Reshaping a minibinder against a Streptomyces hemerythrin-like protein

The target is a hemerythrin-like domain-containing protein from Streptomyces: MRHREVRRDVYVRFLNQLLDAHHFIDQLWMEPLPSPVEPALRQLTEHVDQLWKTMHIIELEGPPDVAEVARSMAGLAYEEWDALKEYLEGSHGGEELHIRASGDWAQFVRRRAEKKEQLVERARRAVGGHLTAPD

The starting design is an 87-residue minibinder: MEERREILERALLYFDPFREAFGDDFTDEQFDALRERLEALRDDPGLDPDTTLNLDNIPPSLLPANSAARDELRRMFDIVAARLDAV

Co-folded model of the target and the binder:
Amino acid sequence: MRHREVRRDVYVRFLNQLLDAHHFIDQLWMEPLPSPVEPALRQLTEHVDQLWKTMHIIELEGPPDVAEVARSMAGLAYEEWDALKEYLEGSHGGEELHIRASGDWAQFVRRRAEKKEQLVERARRAVGGHLTAPD
Amino acid sequence: MEERREILERALLYFDPFREAFGDDFTDEQFDALRERLEALRDDPGLDPDTTLNLDNIPPSLLPANSAARDELRRMFDIVAARLDAV
């Protein structure tokens, strides 16, 4: 019983961190490039680092099927960080940059959405209370 | 200031590949109806962004059934509306 409360708390923390990270990430994709870019990259790195830190706590708390998806989502955030870093540092290129970026963004959005559905489903089962939450 | 048109051209640029990425979650009719809302805001400065881009004002039949796709659509439209309000 206490173990399920700790699990619920860490899963909710991870989901809230994902929400905050994805909002900031979507602003970076869609809004004009910041100038200078370094503070935005630092903030992005902080978001990704927090996801990895909480993911490791989930690996300790389990169960393994939740931890697997959490690791996959933290890994995807790292991939997106890497892609955004290239776009933010590699060009002041204007319209051509945004044409390529919009396609990459859409693929990351699809991948995040798929993994988030898996995470929520598995986390609800793990805490034994998923029947009470609307979705 | 005519930054409104630039914001909406950028939004359309990001919206178009969204259809391909979520191809199984959108019908052509749903995509076209949502795209038309962005085009209408671009072409008619009298339309209110907060009303037009609020998913709660869009018939549910025009929205993807997948809740994660809807969440991402809402985030995109909210970002665009906030940009337009700042102008």

The site is mostly helical. Binder helix 1 lies against target Trp29, Met30 and the stretch from His98 to Ala113, while helix 4 reaches Met30, Trp105 and charged residues such as Asp26 and Lys116. All structures and outcomes here are computed, not measured.

Round 1 puts phenylalanine in place of binder Tyr14, which hydrogen-bonds to the backbone of target Trp29 and rests against Trp29, Met30, Ala101, Ser102 and Trp105. With this substitution, the binder is predicted to outperform the start, and it becomes the working design. The ring keeps its neighbours, and binder Arg10 picks up the bond to Trp29, which may make the hydroxyl dispensable.

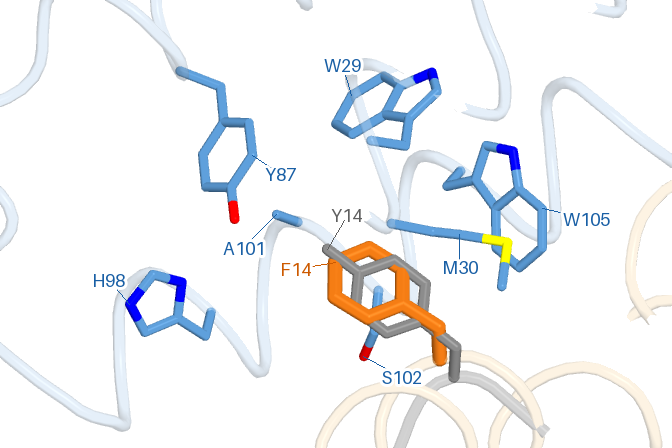
Phenylalanine (orange) in place of Tyr14 (gray), with target residues including Trp29, Met30 and Trp105 (blue). The close-ups each come from a single predicted structure, whose polar contacts are dashed; a bond that most other predictions lack is treated as absent in the text.

Round 2 puts glutamate in place of Ser61, glycine in place of Ala68 and asparagine in place of Asp85. Only Ala68, on helix 4, has a steady target contact, with Ala113. We'd expect stronger binding from this variant, and all three are kept. Gly68 only grazes Ala113 and the others stay clear, so the contacts don't explain the gain.

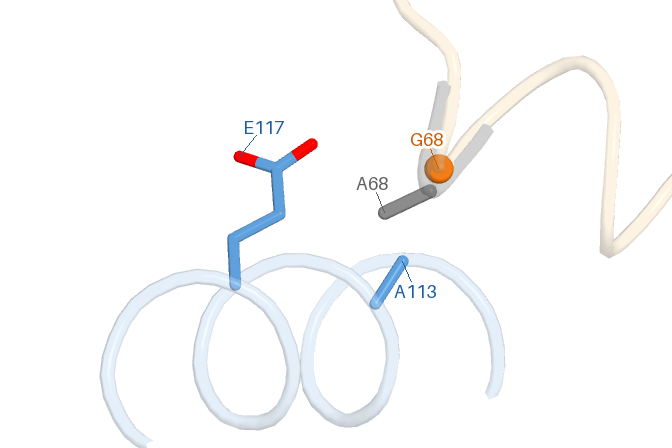
Glycine in place of Ala68, near target Ala113 and Glu117.

Round 3 tries glycine in place of Ala21, which sits against target Ala106 and makes a backbone hydrogen bond with Arg110. Compared with the working design, this produces far looser predicted binding and is dropped. Gly21 scarcely reaches either residue. Losing the methyl group probably costs both packing and stability in helix 1.

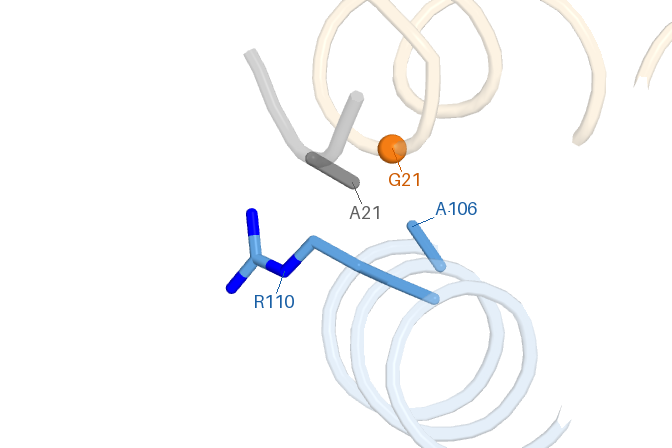
Glycine in place of Ala21, near target Ala106 and Arg110.

Round 4 puts alanine in place of Thr51, a helix 3 residue off the interface. If this change is made, the binder is expected to bind about equally well, so Thr51 stays. Alanine makes no lasting target contact either.

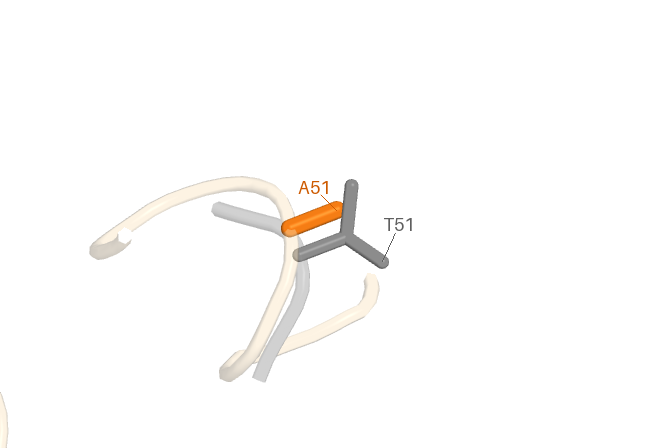
Alanine in place of Thr51, with no target residue close enough to draw.

Round 5 pairs leucine in place of Arg10 with tryptophan in place of Ala21. Arg10 hydrogen-bonds to target Tyr87 and the backbone from Trp29 to Glu31, while Ala21 meets Ala106 and Arg110. Introducing the pair lowers predicted affinity, and neither is kept. Leu10 touches target Pro32 and His98 without those bonds. Trp21 covers target Val109, Arg110 and Ala113, while binder Phe22 loses the first two. Lost bonds or crowding could be responsible.

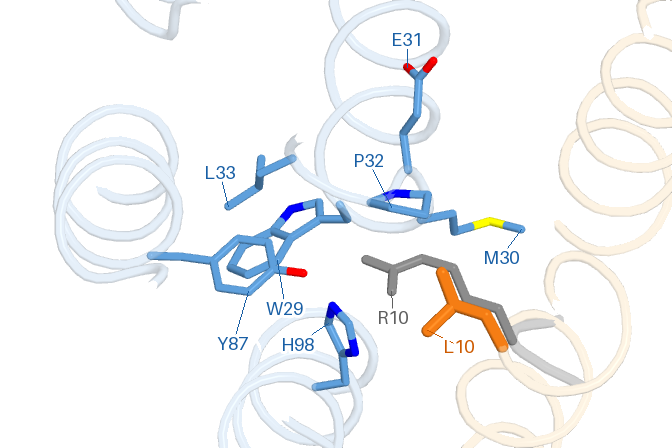
Leucine in place of Arg10, near target Trp29, Met30, Glu31, Pro32 and His98.

Round 6 tries proline in place of Gly68, which brushes target Ala113. With proline there, the binder underperforms the working design in the prediction, so glycine stays. Pro68 packs against Ala113, as alanine did. Filling that space apparently brings no benefit, and proline may also strain the backbone.

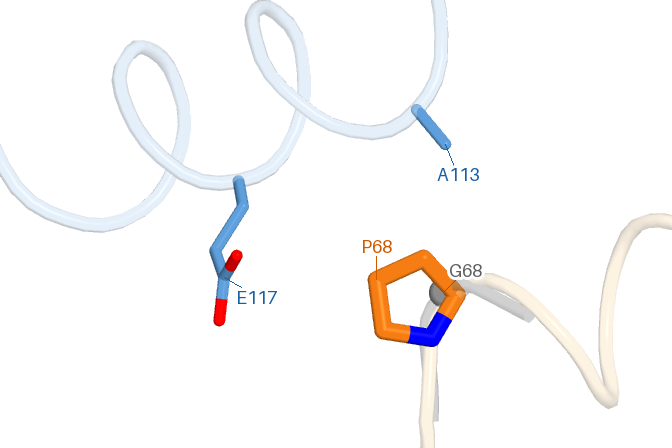
Proline in place of Gly68, near target Ala113 and Glu117.

Round 7 puts asparagine in place of Phe14, whose ring lies among target Trp29, Met30, Ala101, Ser102 and Trp105. We'd expect much weaker binding, and the variant is set aside. Asn14 hydrogen-bonds to target His98 but retains only Met30 and Trp105 as packing partners. In this version of the binder, the bond seems a poor trade for the ring.

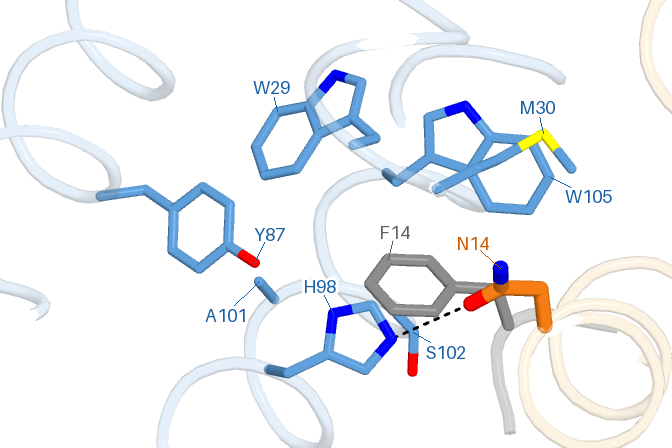
Asparagine in place of Phe14, near target Trp29, Met30, His98 and Trp105.

Round 8 combines leucine in place of Phe31, off the interface on helix 2, with phenylalanine in place of Met76, which touches target Met30 and Trp105 from helix 4. Together they produce tighter modelled binding, and both carry forward. Phe76 has the same partners, and binder Arg10 gains a hydrogen bond to target His98. A ring plausibly suits this greasy patch, but the round cannot credit either substitution alone.

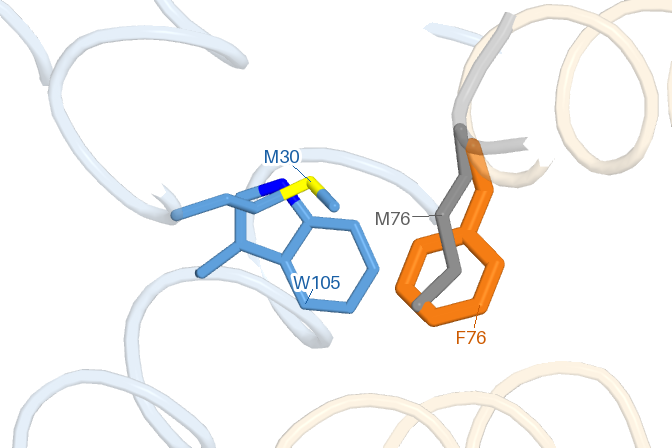
Phenylalanine in place of Met76, near target Met30 and Trp105.

Round 9 puts alanine in place of Pro17, glutamine in place of Arg75 and isoleucine in place of Phe76. On the target, Pro17 touches Ser102, Gly103 and Ala106, Arg75 meets His22 and forms a salt bridge with Asp26, and Phe76 covers Met30 and Trp105. If all three are made, the binder is predicted to bind worse, so they are dropped. Ala17 touches Ser102 and Trp105, Gln75 hydrogen-bonds to target His23 and Asp26, and Ile76 keeps only Trp105. The missing salt bridge and reduced packing are both suspects.

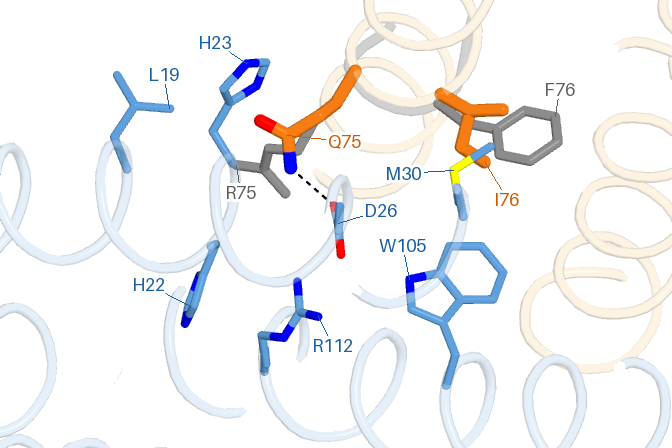
Glutamine in place of Arg75 and isoleucine in place of Phe76, near target His23, Asp26, Met30 and Trp105.

Round 10 again puts alanine in place of Pro17, beside target Ser102, Gly103 and Ala106, now with glycine in place of Asn54, a loop residue off the interface. Introducing these raises predicted affinity, and both join the working design. Ala17 touches only Ser102, which binder Leu13 now also packs against. The gain may come from within the binder, since alanine suits a helix better than proline and glycine can ease a turn.

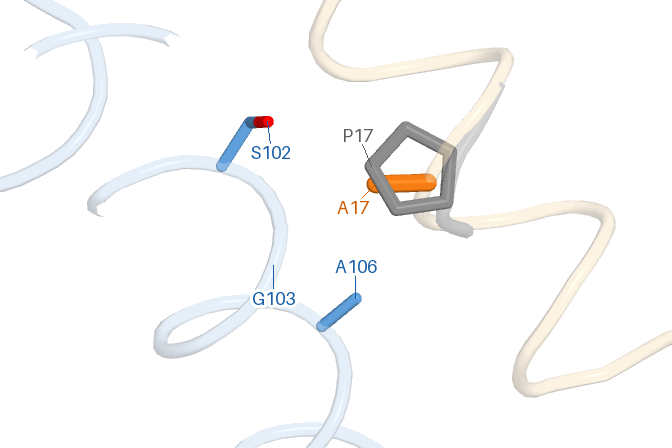
Alanine in place of Pro17, near target Ser102, Gly103 and Ala106.

Round 11 combines asparagine in place of Phe14 with lysine in place of Asn66. Phe14 contacts target Trp29, Met30, Ser102 and Trp105, while Asn66 skims Glu117 from a loop. With both in place, the binder roughly matches the working design in the prediction, and neither is adopted. Asn14 touches Trp105 and hydrogen-bonds to Ser102, and Lys66 finds no steady partner. The different bond, the lysine or the intervening changes might explain the contrast with round 7.

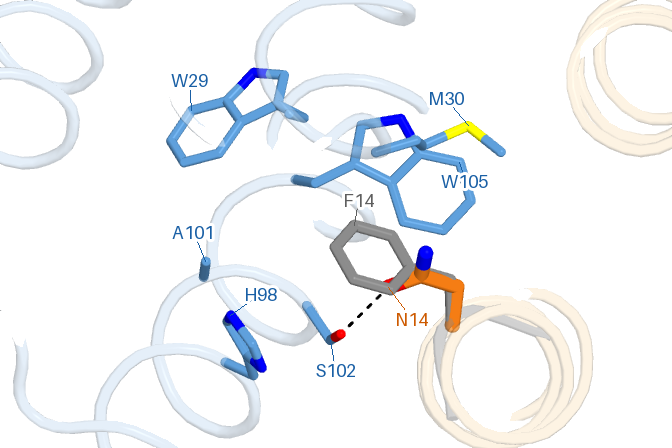
Asparagine in place of Phe14, near target Trp29, Met30, Ser102 and Trp105.

Round 12 tries leucine in place of Val80, which just reaches target Met30 from helix 4. We'd expect binding on par with the working design's, so valine remains. Leucine's contact is equally faint, suggesting a position on the fringe of the site.

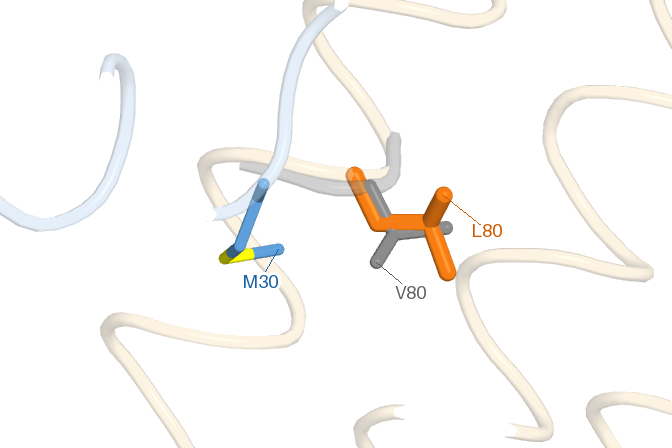
Leucine in place of Val80, near target Met30.

Round 13 alters helix 1 with glycine in place of Arg10, asparagine in place of Leu13 and tryptophan in place of Phe22. On the target, Arg10 touches Met30 and His98, Leu13 lies on His98, Ile99 and Ser102, and Phe22 covers Val109, Arg110 and Ala113. The set produces far looser predicted binding and is discarded. Gly10 loses contact and Asn13 only brushes Ser102, whereas Trp22 keeps its partners. That points toward positions 10 and 13, without clearing the tryptophan.

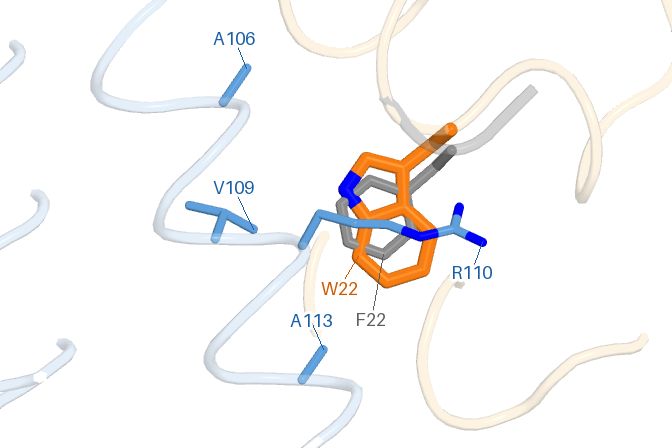
Tryptophan in place of Phe22, near target Val109, Arg110 and Ala113.

Round 14 puts methionine back in place of Phe76, which rests on target Met30 and Trp105. If this is done, the binder is expected to bind about equally well, and Phe76 stays. Met76 touches only Met30. The ring therefore seems optional, and round 8's gain may owe something to binder Leu31.

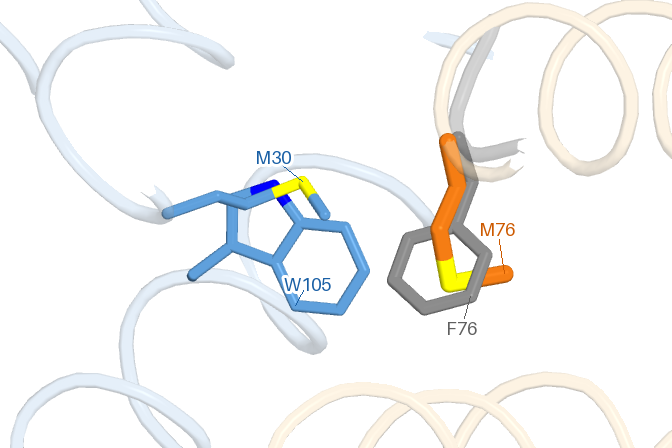
Methionine in place of Phe76, near target Met30 and Trp105.

Round 15 tries aspartate in place of Phe22, over target Val109, Arg110 and Ala113. Introducing it sharply reduces predicted affinity, so it is rejected. Asp22 retains only a glancing contact with Arg110. Despite that arginine's opposite charge, the patch seems to need nonpolar cover, which a short carboxylate cannot provide.

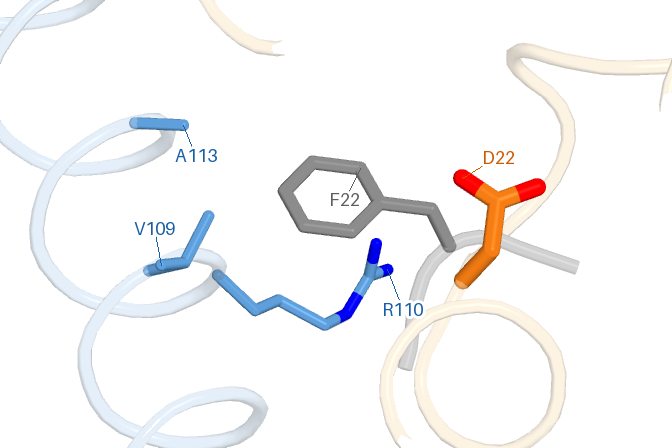
Aspartate in place of Phe22, near target Val109, Arg110 and Ala113.

Round 16 puts arginine in place of Leu13, methionine in place of Phe22 and tryptophan in place of Thr52. Leu13 contacts target His98, Ile99 and Ser102, Phe22 contacts Val109, Arg110 and Ala113, and Thr52 lies off the interface on helix 3. With these in place, the binder is predicted to be about level with the working design, which stands. Arg13 only skims Ser102, Trp52 stays clear, and Met22 holds Val109 and Arg110. Methionine's nonpolar chain appears to do much of the ring's job.

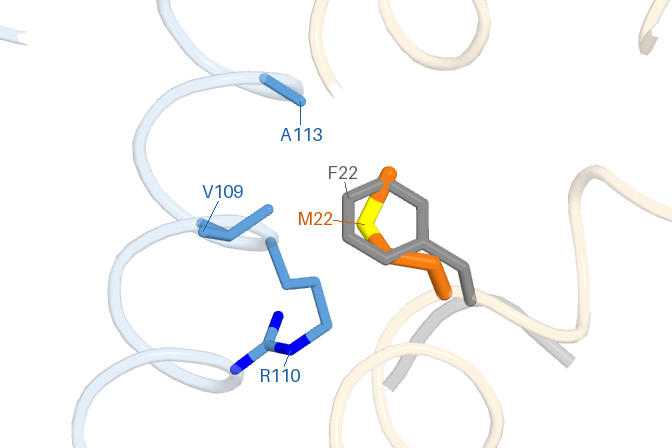
Methionine in place of Phe22, near target Val109, Arg110 and Ala113.

The best design overall is the one from round 10: MEERREILERALLFFDAFREAFGDDFTDEQLDALRERLEALRDDPGLDPDTTLGLDNIPPELLPANSGARDELRRFFDIVAARLNAV

It differs from the start by Phe14, Ala17, Leu31, Gly54, Glu61, Gly68, Phe76 and Asn85. It is predicted to bind far better, and its interface is modelled with confidence.

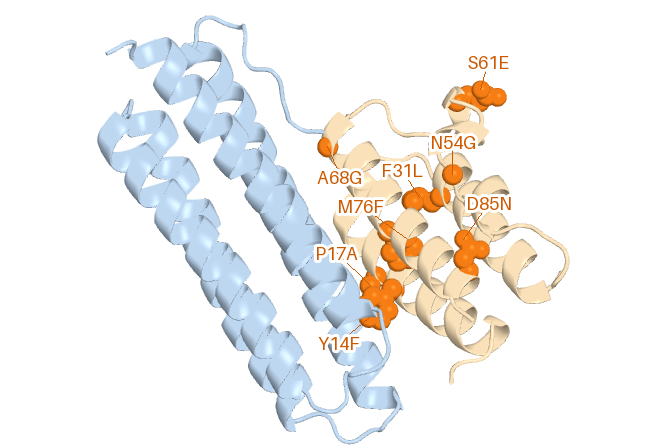
The final complex, with the target pale blue, the binder pale orange and side chains that differ from the start as orange spheres.

The predictions favor nonpolar cover along the target's helices. Binder position 22 wants a sizeable hydrophobic side chain over target Val109 and Arg110, with alanine beside it at 21. Phenylalanine is favored at 14, against target Trp29, Met30 and Trp105, although asparagine is tolerated in one combination. Either phenylalanine or methionine serves at 76. Binder Phe18 and Ile79 add packing, and Asp71 pairs with target Lys116, but these are never varied. Arg10, Leu13 and Arg75, with its salt bridge to target Asp26, are reasonable to keep, though they change only in groups and Leu13 is once replaced without a net cost.

The predictions argue against aspartate at 22, glycine at 21 and proline at 68, and less firmly against bulk at 21. Several gains include substitutions away from the interface, so the way the binder holds its own helices may matter too.